Mutating a minibinder against tellurite resistance protein TerB

The target is tellurite resistance protein TerB from Cyanophyceae: MAKPAASNKQLLKILIGAAWLDGQIQPEERNHLNTIAQQQGLADDPEIAPLLSEQRVVSAGECHRWLEDYLGAQPSSEDRDQLLESLSALIYCDNNVDISEAQLLSRIQSMELPGQSPIDKALRAVQRLYRSVVSD

The starting binder, our first baseline, is: NPEEEEEREARDEVALIRFFAAALVIRFFEFVAAAIEAGAADAEKIRRRRRKVRRALRRYLRRLRELAKKYDSEEIREAERELEELLKLV

A model of the two together, with the target as the first chain:
Amino acid sequence: MAKPAASNKQLLKILIGAAWLDGQIQPEERNHLNTIAQQQGLADDPEIAPLLSEQRVVSAGECHRWLEDYLGAQPSSEDRDQLLESLSALIYCDNNVDISEAQLLSRIQSMELPGQSPIDKALRAVQRLYRSVVSD
Amino acid sequence: NPEEEEEREARDEVALIRFFAAALVIRFFEFVAAAIEAGAADAEKIRRRRRKVRRALRRYLRRLRELAKKYDSEEIREAERELEELLKLV
Repeated sequence: MAKPAASNKQLLKILIGAAWLDGQIQPEERNHLNTIAQQQGLADDPEIAPLLSEQRVVSAGECHRWLEDYLGAQPSSEDRDQLLESLSALIYCDNNVDISEAQLLSRIQSMELPGQSPIDKALRAVQRLYRSVVSD
Repeated sequence: NPEEEEEREARDEVALIRFFAAALVIRFFEFVAAAIEAGAADAEKIRRRRRKVRRALRRYLRRLRELAKKYDSEEIREAERELEELLKLV
């Protein structure tokens, strides 16, 4: 189901707040956020534009409220996944035509792992494989 | 009450840091697993993402340590320990 435009604006505000979390926005994060704003038609939005131009600093309290508003009392898996995917793209800044992270989540969640969260078990298994790859 | 408001802001910041740190680490390992499963594991791409998630975690940990100097809070110290553990995982 297509996400409404208001949801896209809420998500962008959270991403800007995340980029501000340690007191400054990194150059590659700023470029990424500007690209998102232009793609979503929000670059000239009266709330978004001052945040992108750093005329206005995002406080932790504001970002926390925006996050609560976006997720709501019972967050949907779609909203949570979209937030995680967007946050990942912001930080890694190399989100090209690579392997879909959503495909992996679907496969991990379909695994029947009794007594533990599927994500926790998959995380531990992947961590063991990851260490073998980067130890070279 | 200014003191209560400052402390509430600090608690909000700690909660955000914990949430974002966990999200980044989960997505990092999801990327690694997808790359291995598809047979497209590229050690350079994995190391590049590792460097970036570790940089973010170190920035978050530095901020938590600053807050821990200002506020005597078990919640902040718990968050510090969690981020230190996340850095060991990645």

All structures and binding effects described here come from computation, and none has been measured.

Consider A to L at binder positions 35 and 40, where neither alanine, one in the first helix and one in the loop after it, keeps contact with the target. Does this raise, lower, or preserve predicted binding? It preserves it, and the baseline stays. L35 finds no lasting partner and L40 only grazes target L104, so the larger side chains probably bury little extra surface.

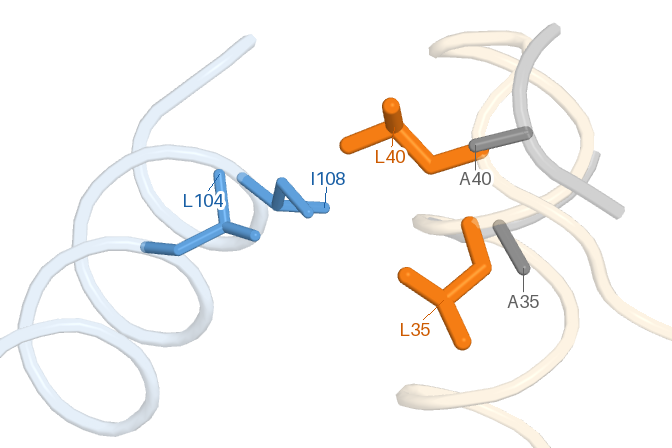
A to L at positions 35 and 40 near target L104 and I108, with the old binder laid onto the new pose, old side chains in gray, new ones in orange and target residues in blue. These views use one predicted model apiece and draw its polar contacts as dashes; only those that persist from model to model count as bonds in the text.

In the binder's first helix, L16 rests against target L21, A60, C63 and H64, and F20 against target A18, L21 and L87. Is predicted binding up, down, or flat after L to Y at position 16 and F to V at position 20? Down. The variant cannot be placed reliably on the target, so its contacts are unknown. Tyrosine may crowd one hydrophobic site while valine underfills the other, though either could account for the loss.

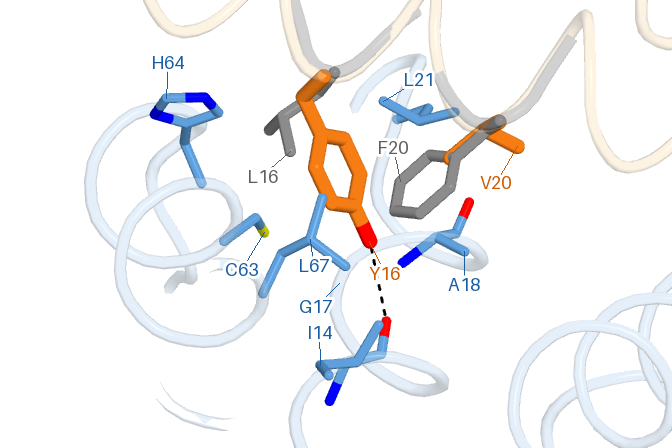
L to Y at position 16 and F to V at position 20, with target A18, L21, C63 and H64.

Binder D12 lies against target G61 and hydrogen bonds to target H64, while binder E30 brushes target L104 and L105. With D to A at position 12 and E to K at position 30, would the binder hold on more firmly? No, less firmly, by prediction, and no trustworthy bound structure emerges. Alanine cannot make the side-chain hydrogen bond, and lysine keeps a long, charged group beside two leucines; either may contribute.

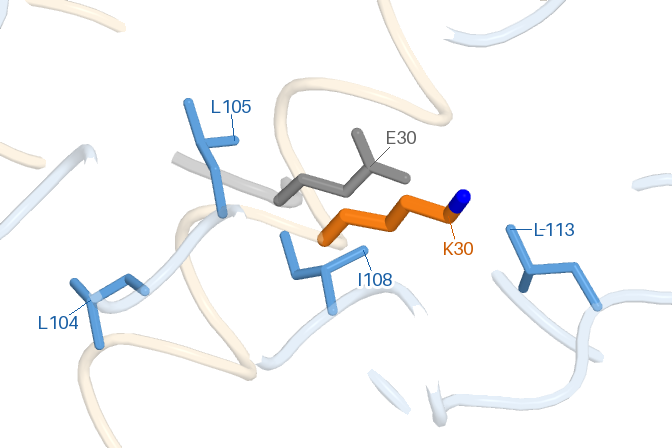
E to K at position 30, with target L104, L105 and I108.

Binder F19 sits on target L67 and L83, and binder K52 leans on target Y92 and hydrogen bonds to its backbone. Were the binder to carry F to Y at position 19 and K to R at position 52, how would it fare against the baseline? It is predicted to bind worse. Its position on the target is uncertain, but one plausible cost is burying a tyrosine hydroxyl among leucine side chains, which cannot hydrogen bond to it.

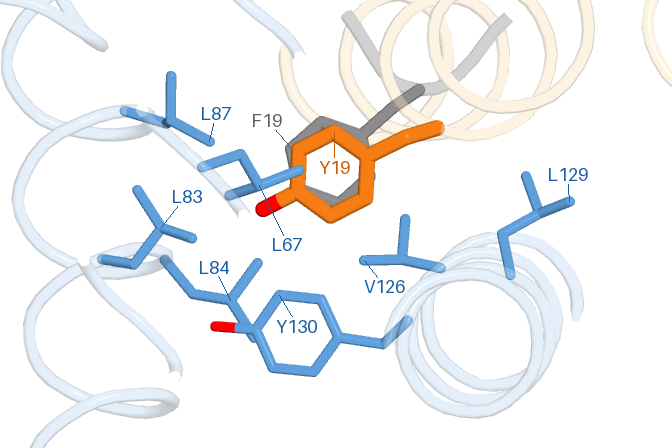
F to Y at position 19, with target L67, L83, L84 and L87.

Binder A23 lightly touches target L84 and L87. In the second helix, binder R59 contacts target D22 and Q26 and forms salt bridges with target D22 and E29. Will A to Y at position 23 and R to K at position 59 let the binder engage more strongly? No, less strongly, according to the prediction, which gives no dependable pose. Tyrosine may be too large for the space, and lysine, although still positive, may bridge two carboxylates less well than arginine.

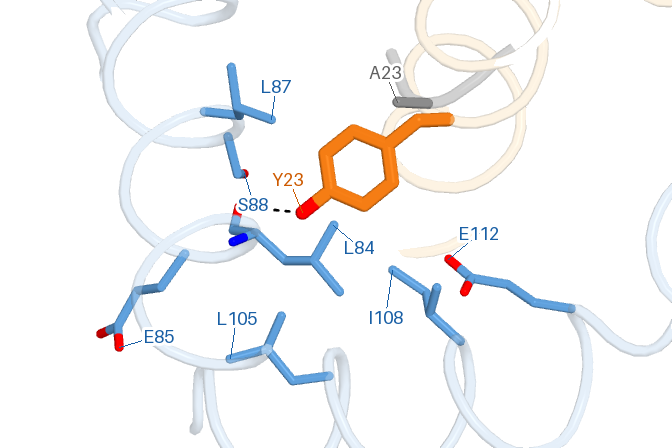
A to Y at position 23, with target L84, L87, S88 and L105.

Binder E13 rests on target A60, and binder E30 skims target L104 and L105. Is a variant with E to A at both positions 13 and 30 worth synthesizing for tighter binding? Yes, likely so: predicted binding is far better, and this becomes the baseline. A13 just reaches target L21 and A60, while A30 settles against target L105. Elsewhere, binder A34 and A56 meet target E101 and I91, respectively, and binder R49 gains a hydrogen bond to the backbone of target N96, although the binder's backbone bonds to target Y92 and Y130 disappear. Removing charged groups from beside hydrophobic surface probably makes that surface cheaper to bury, but the two mutations cannot be credited separately.

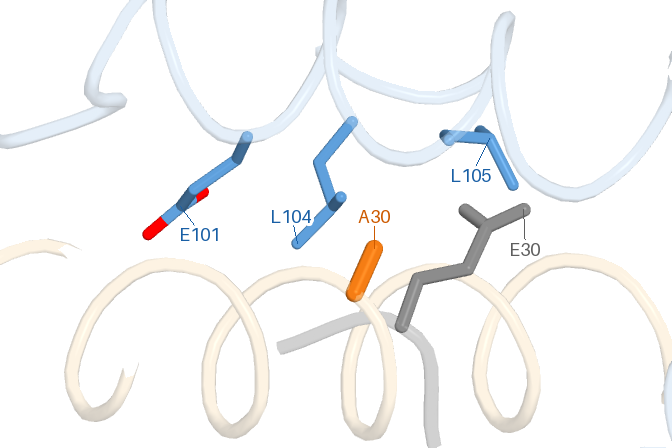
E to A at position 30, with target E101, L104 and L105.

Consider R to F at position 18 and R to Y at position 59. Binder R18 has no regular partner on the target, whereas R59 pairs with target D22 and E29. Does this raise, lower, or preserve predicted binding? It lowers it sharply, leaving no reliable pose. Tyrosine cannot replace the salt bridges, which is a likely cause, though the new phenylalanine may also matter.

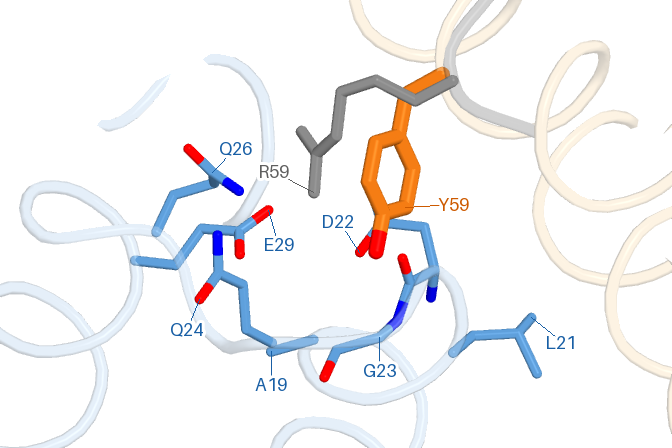
R to Y at position 59, with the variant laid onto the earlier design's pose beside target D22, Q26 and E29.

Binder A43 makes no lasting target contact, and binder Y60 lies on target L21. Is predicted binding up, down, or flat after A to P at position 43 and Y to K at position 60? Flat, so neither mutation is kept. P43 meets target V133, and K60 forms a salt bridge with target D22. These new contacts may simply offset the lost tyrosine packing.

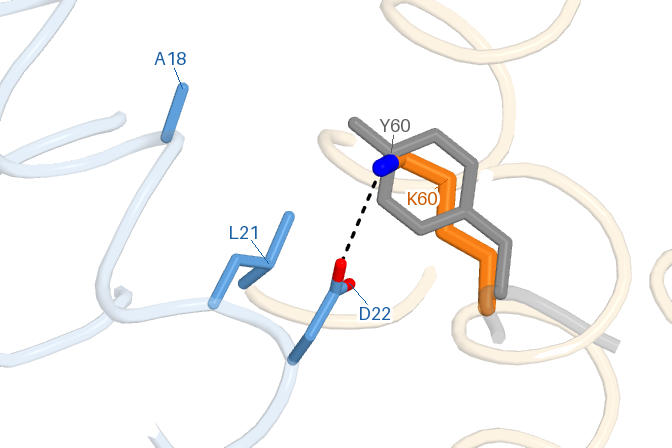
Y to K at position 60, with target A18, L21 and D22.

Binder E9 hydrogen bonds to the backbone of target A60 and G61. Binder D12 touches those residues too and hydrogen bonds to target H64. Given E to W at position 9 and D to N at position 12, would the binder grip more firmly? No, the predicted grip is far weaker. W9 lies against target S59 and A60, and N12 against target H64, but neither keeps the old hydrogen bonds. The exposed backbone at the start of this target helix may favor a carboxylate, which tryptophan cannot supply.

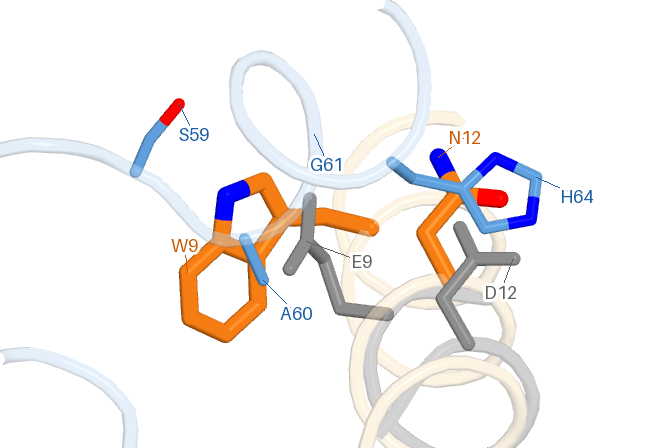
E to W at position 9 and D to N at position 12, with target S59, A60, G61 and H64.

Binder L16 nestles among target L21, A60, C63 and H64, while binder R18 has no stable contact. Were the binder to carry L to Y at position 16 and R to M at position 18, how would it fare? Far worse than the baseline in predicted binding, with no credible bound arrangement. Tyrosine at 16 now appears in two losing pairs, which suggests that it is too bulky or polar for this site.

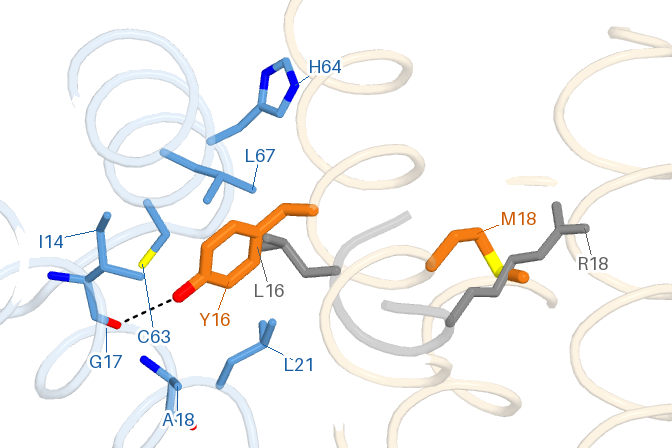
L to Y at position 16 and R to M at position 18, with target L21, C63, H64 and L67.

Binder L16 fills that same site. Binder F29, which touches target L123, V126, Q127 and Y130 in the starting design, has no consistent contact in this baseline. Will L to S at position 16 and F to Q at position 29 make the binder engage more strongly? No, it is predicted to engage far less strongly, and its placement is unresolved. Both mutations exchange hydrophobic side chains for polar ones, and serine probably leaves much of the leucine's space empty.

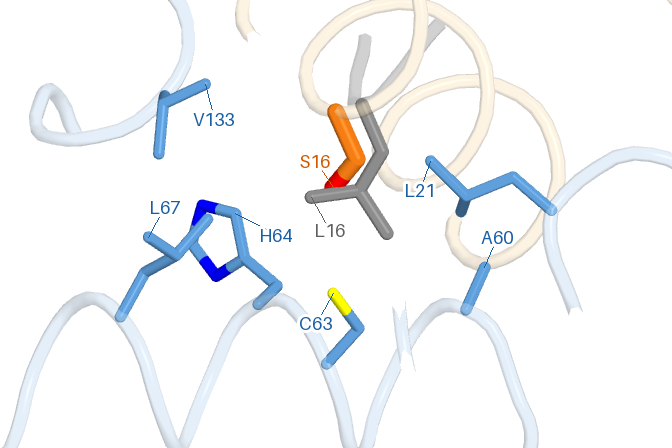
L to S at position 16, with target L21, A60, C63 and H64.

Binder E9 bonds to the backbone of target A60 and G61, and binder V53 rests on target Y92. Is a variant with E to D at position 9 and V to L at position 53 worth making for tighter binding? Yes, likely so: predicted binding improves, and both mutations join the baseline. D9 keeps the hydrogen bonds and also presses against target A60, while L53 only brushes target I91 and Y92. The shorter acid may fit the start of the target helix more snugly, but a contribution from leucine cannot be excluded.

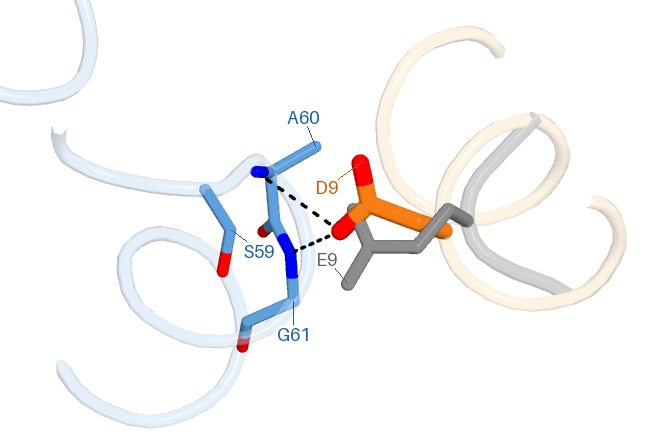
E to D at position 9, with target S59, A60 and G61.

Consider F to Q at position 20 and R to W at position 50. Binder F20 covers target A18, L21 and L87, and binder R50 lies against target Y130 and hydrogen bonds to it. Does this raise, lower, or preserve predicted binding? It lowers it. Q20 still reaches target L21 and L87 but loses A18, and W50 has no lasting target contact. A polar amide probably suits this hydrophobic patch poorly, and losing the arginine's bond may add to the cost.

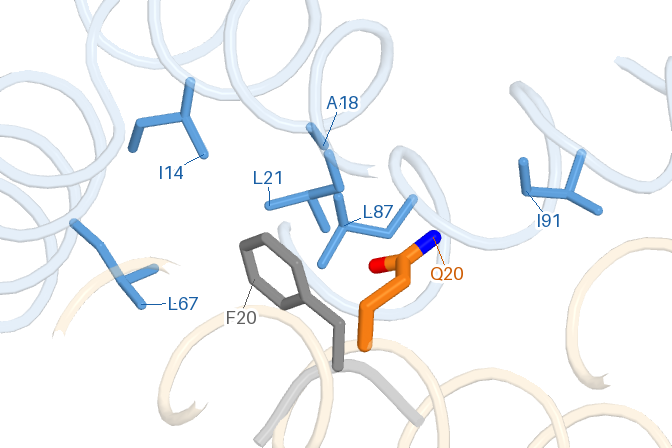
F to Q at position 20, with target A18, L21 and L87.

Binder D12 contacts target A60, G61 and H64, hydrogen bonding to the histidine. Binder R49 leans on target Y92 and forms salt bridges with target D94 and E101. Is predicted binding up, down, or flat after D to G at position 12 and R to E at position 49? Far down. G12 scarcely reaches target A60 and H64, and E49 puts a negative charge near target D94. Turning attraction into repulsion is a likely cause, and glycine may also loosen the binder's helix.

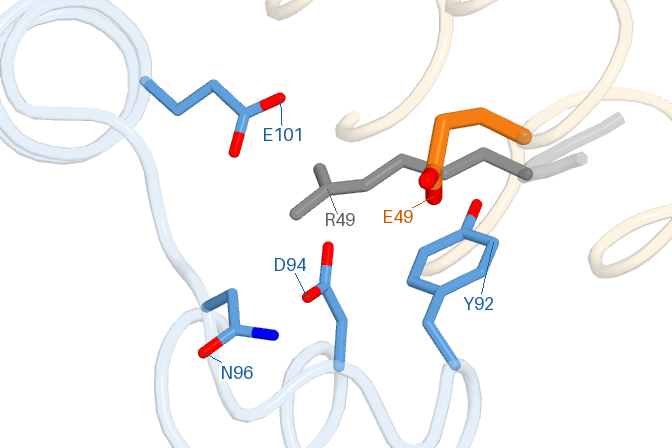
R to E at position 49, with target Y92, D94, N96 and E101.

Binder R27 lies along target L84 and E85 and pairs its charge with target E85 and E101, while binder E37 pairs with target R107. With R to Y at position 27 and E to K at position 37, would the binder hold on more firmly? No, about as firmly as before, by prediction, so the baseline stays. Y27 spreads across target L84, S88, Y92, V97, E101 and L105 and hydrogen bonds to E101, while K37 finds no stable partner. Broader packing may do no more than repay the lost salt bridges.

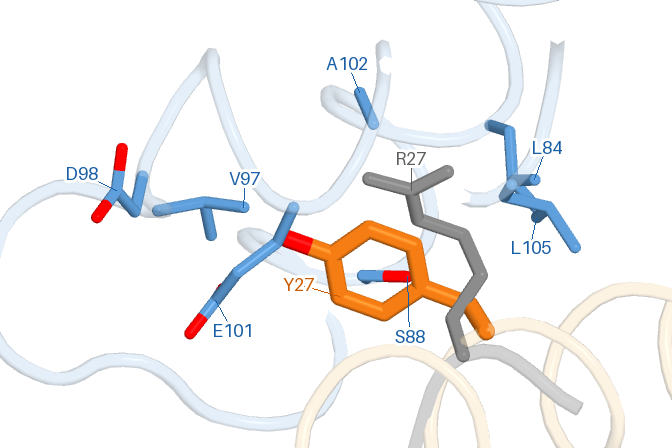
R to Y at position 27, with target L84, S88, V97, E101 and L105.

Binder D12 touches target A60, G61 and H64, with its hydrogen bond to H64, and binder F28 rests on target Y130. Were the binder to carry D to F at position 12 and F to M at position 28, how would it fare? Predicted binding is on par with the baseline, and neither mutation is kept. F12 covers the same target residues without the hydrogen bond, and M28 still meets target Y130. An aromatic ring at 12 may make up for the bond through packing.

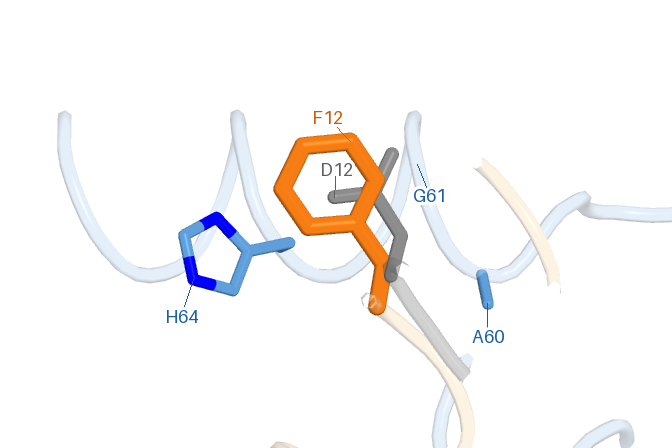
D to F at position 12, with target A60, G61 and H64.

Binder P2 has no regular target contact, and binder E37 forms a salt bridge with target R107. Will P to E at position 2 and E to I at position 37 let the binder engage more strongly? No, about as strongly in the prediction, so the baseline is unchanged. E2 also lacks a partner, and I37 lies against target L104. Exchanging this salt bridge for a hydrophobic contact appears to be an even trade.

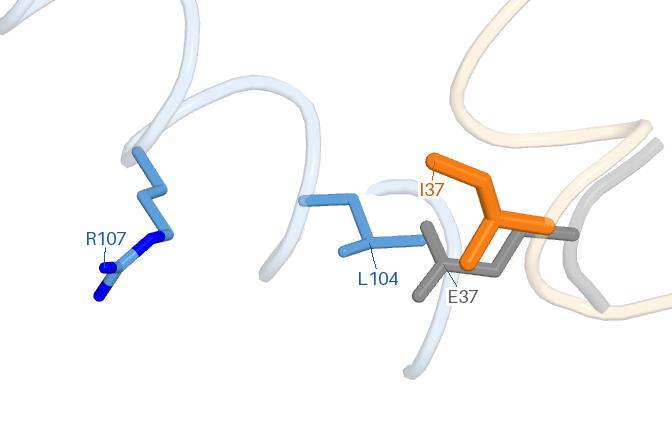
E to I at position 37, with target L104 and R107.

Binder D12 still sits on target A60, G61 and H64 and bonds to the histidine, while binder F29 now lies against target L123, V126, Q127 and Y130. Is a variant with D to Y at position 12 and F to W at position 29 worth synthesizing for tighter binding? Yes, likely so: it is predicted to bind better and becomes the baseline. Y12 and W29 touch the same target residues as their predecessors, without the bond to target H64. Larger rings may cover these surfaces more fully. The level result with phenylalanine at 12 hints at a role for the tryptophan or the tyrosine hydroxyl, but no variant isolates either.

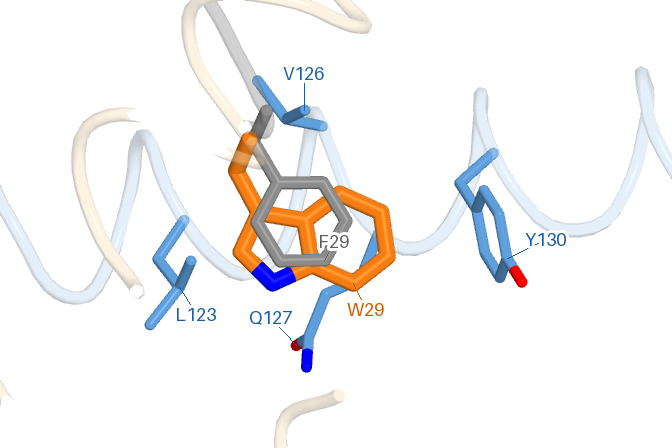
F to W at position 29, with target L123, V126, Q127 and Y130.

Consider Y to W at position 60 and R to I at position 63. Binder Y60 now only grazes target A18, L21 and D22, and binder R63 rests against target D22. Does this raise, lower, or preserve predicted binding? It preserves it, and the baseline stays. W60 just reaches target L21, and I63 keeps the contact with target D22, so the interface probably gains or loses little.

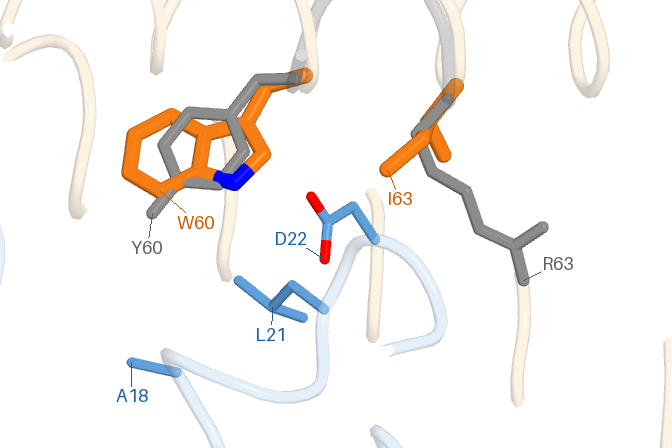
Y to W at position 60 and R to I at position 63, with target A18, L21 and D22.

The best design overall carries D9, Y12, A13, W29, A30 and L53. It has a confidently modelled interface and is predicted to bind far better than the starting binder. Its sequence is: NPEEEEERDARYAVALIRFFAAALVIRFWAFVAAAIEAGAADAEKIRRRRRKLRRALRRYLRRLRELAKKYDSEEIREAERELEELLKLV

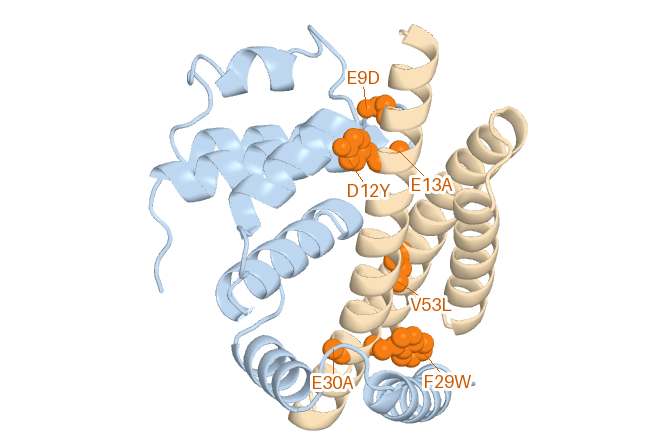
The whole final complex, with the target in pale blue, the binder in pale orange and side chains that differ from the start as orange spheres.

Against TerB, the predictions favor a first helix with a hydrophobic center: binder L16, F19 and F20 over the patch that includes target L21, C63, L67, L83 and L87. They favor small alanines at binder positions 13, 23 and 30, an acid at 9 for the backbone of target A60 and G61, tyrosine at 12 beside target H64, and tryptophan at 29 along the target helix bearing L123 and Y130. On the second helix, they favor arginines at 49 and 59, facing target D94 and target D22 and E29, respectively. Binder positions 27, 28, 37, 60 and 63 accept the alternatives tried without a predicted gain.

The predictions disfavor polar or much smaller residues in the hydrophobic center, a bulky ring at 9 or 23, charged side chains at 13 and 30, and the replacement of either of those arginines. Alanine, glycine and asparagine at 12 appear only in losing variants. Because every mutation comes with a partner, each preference for a single position remains an inference.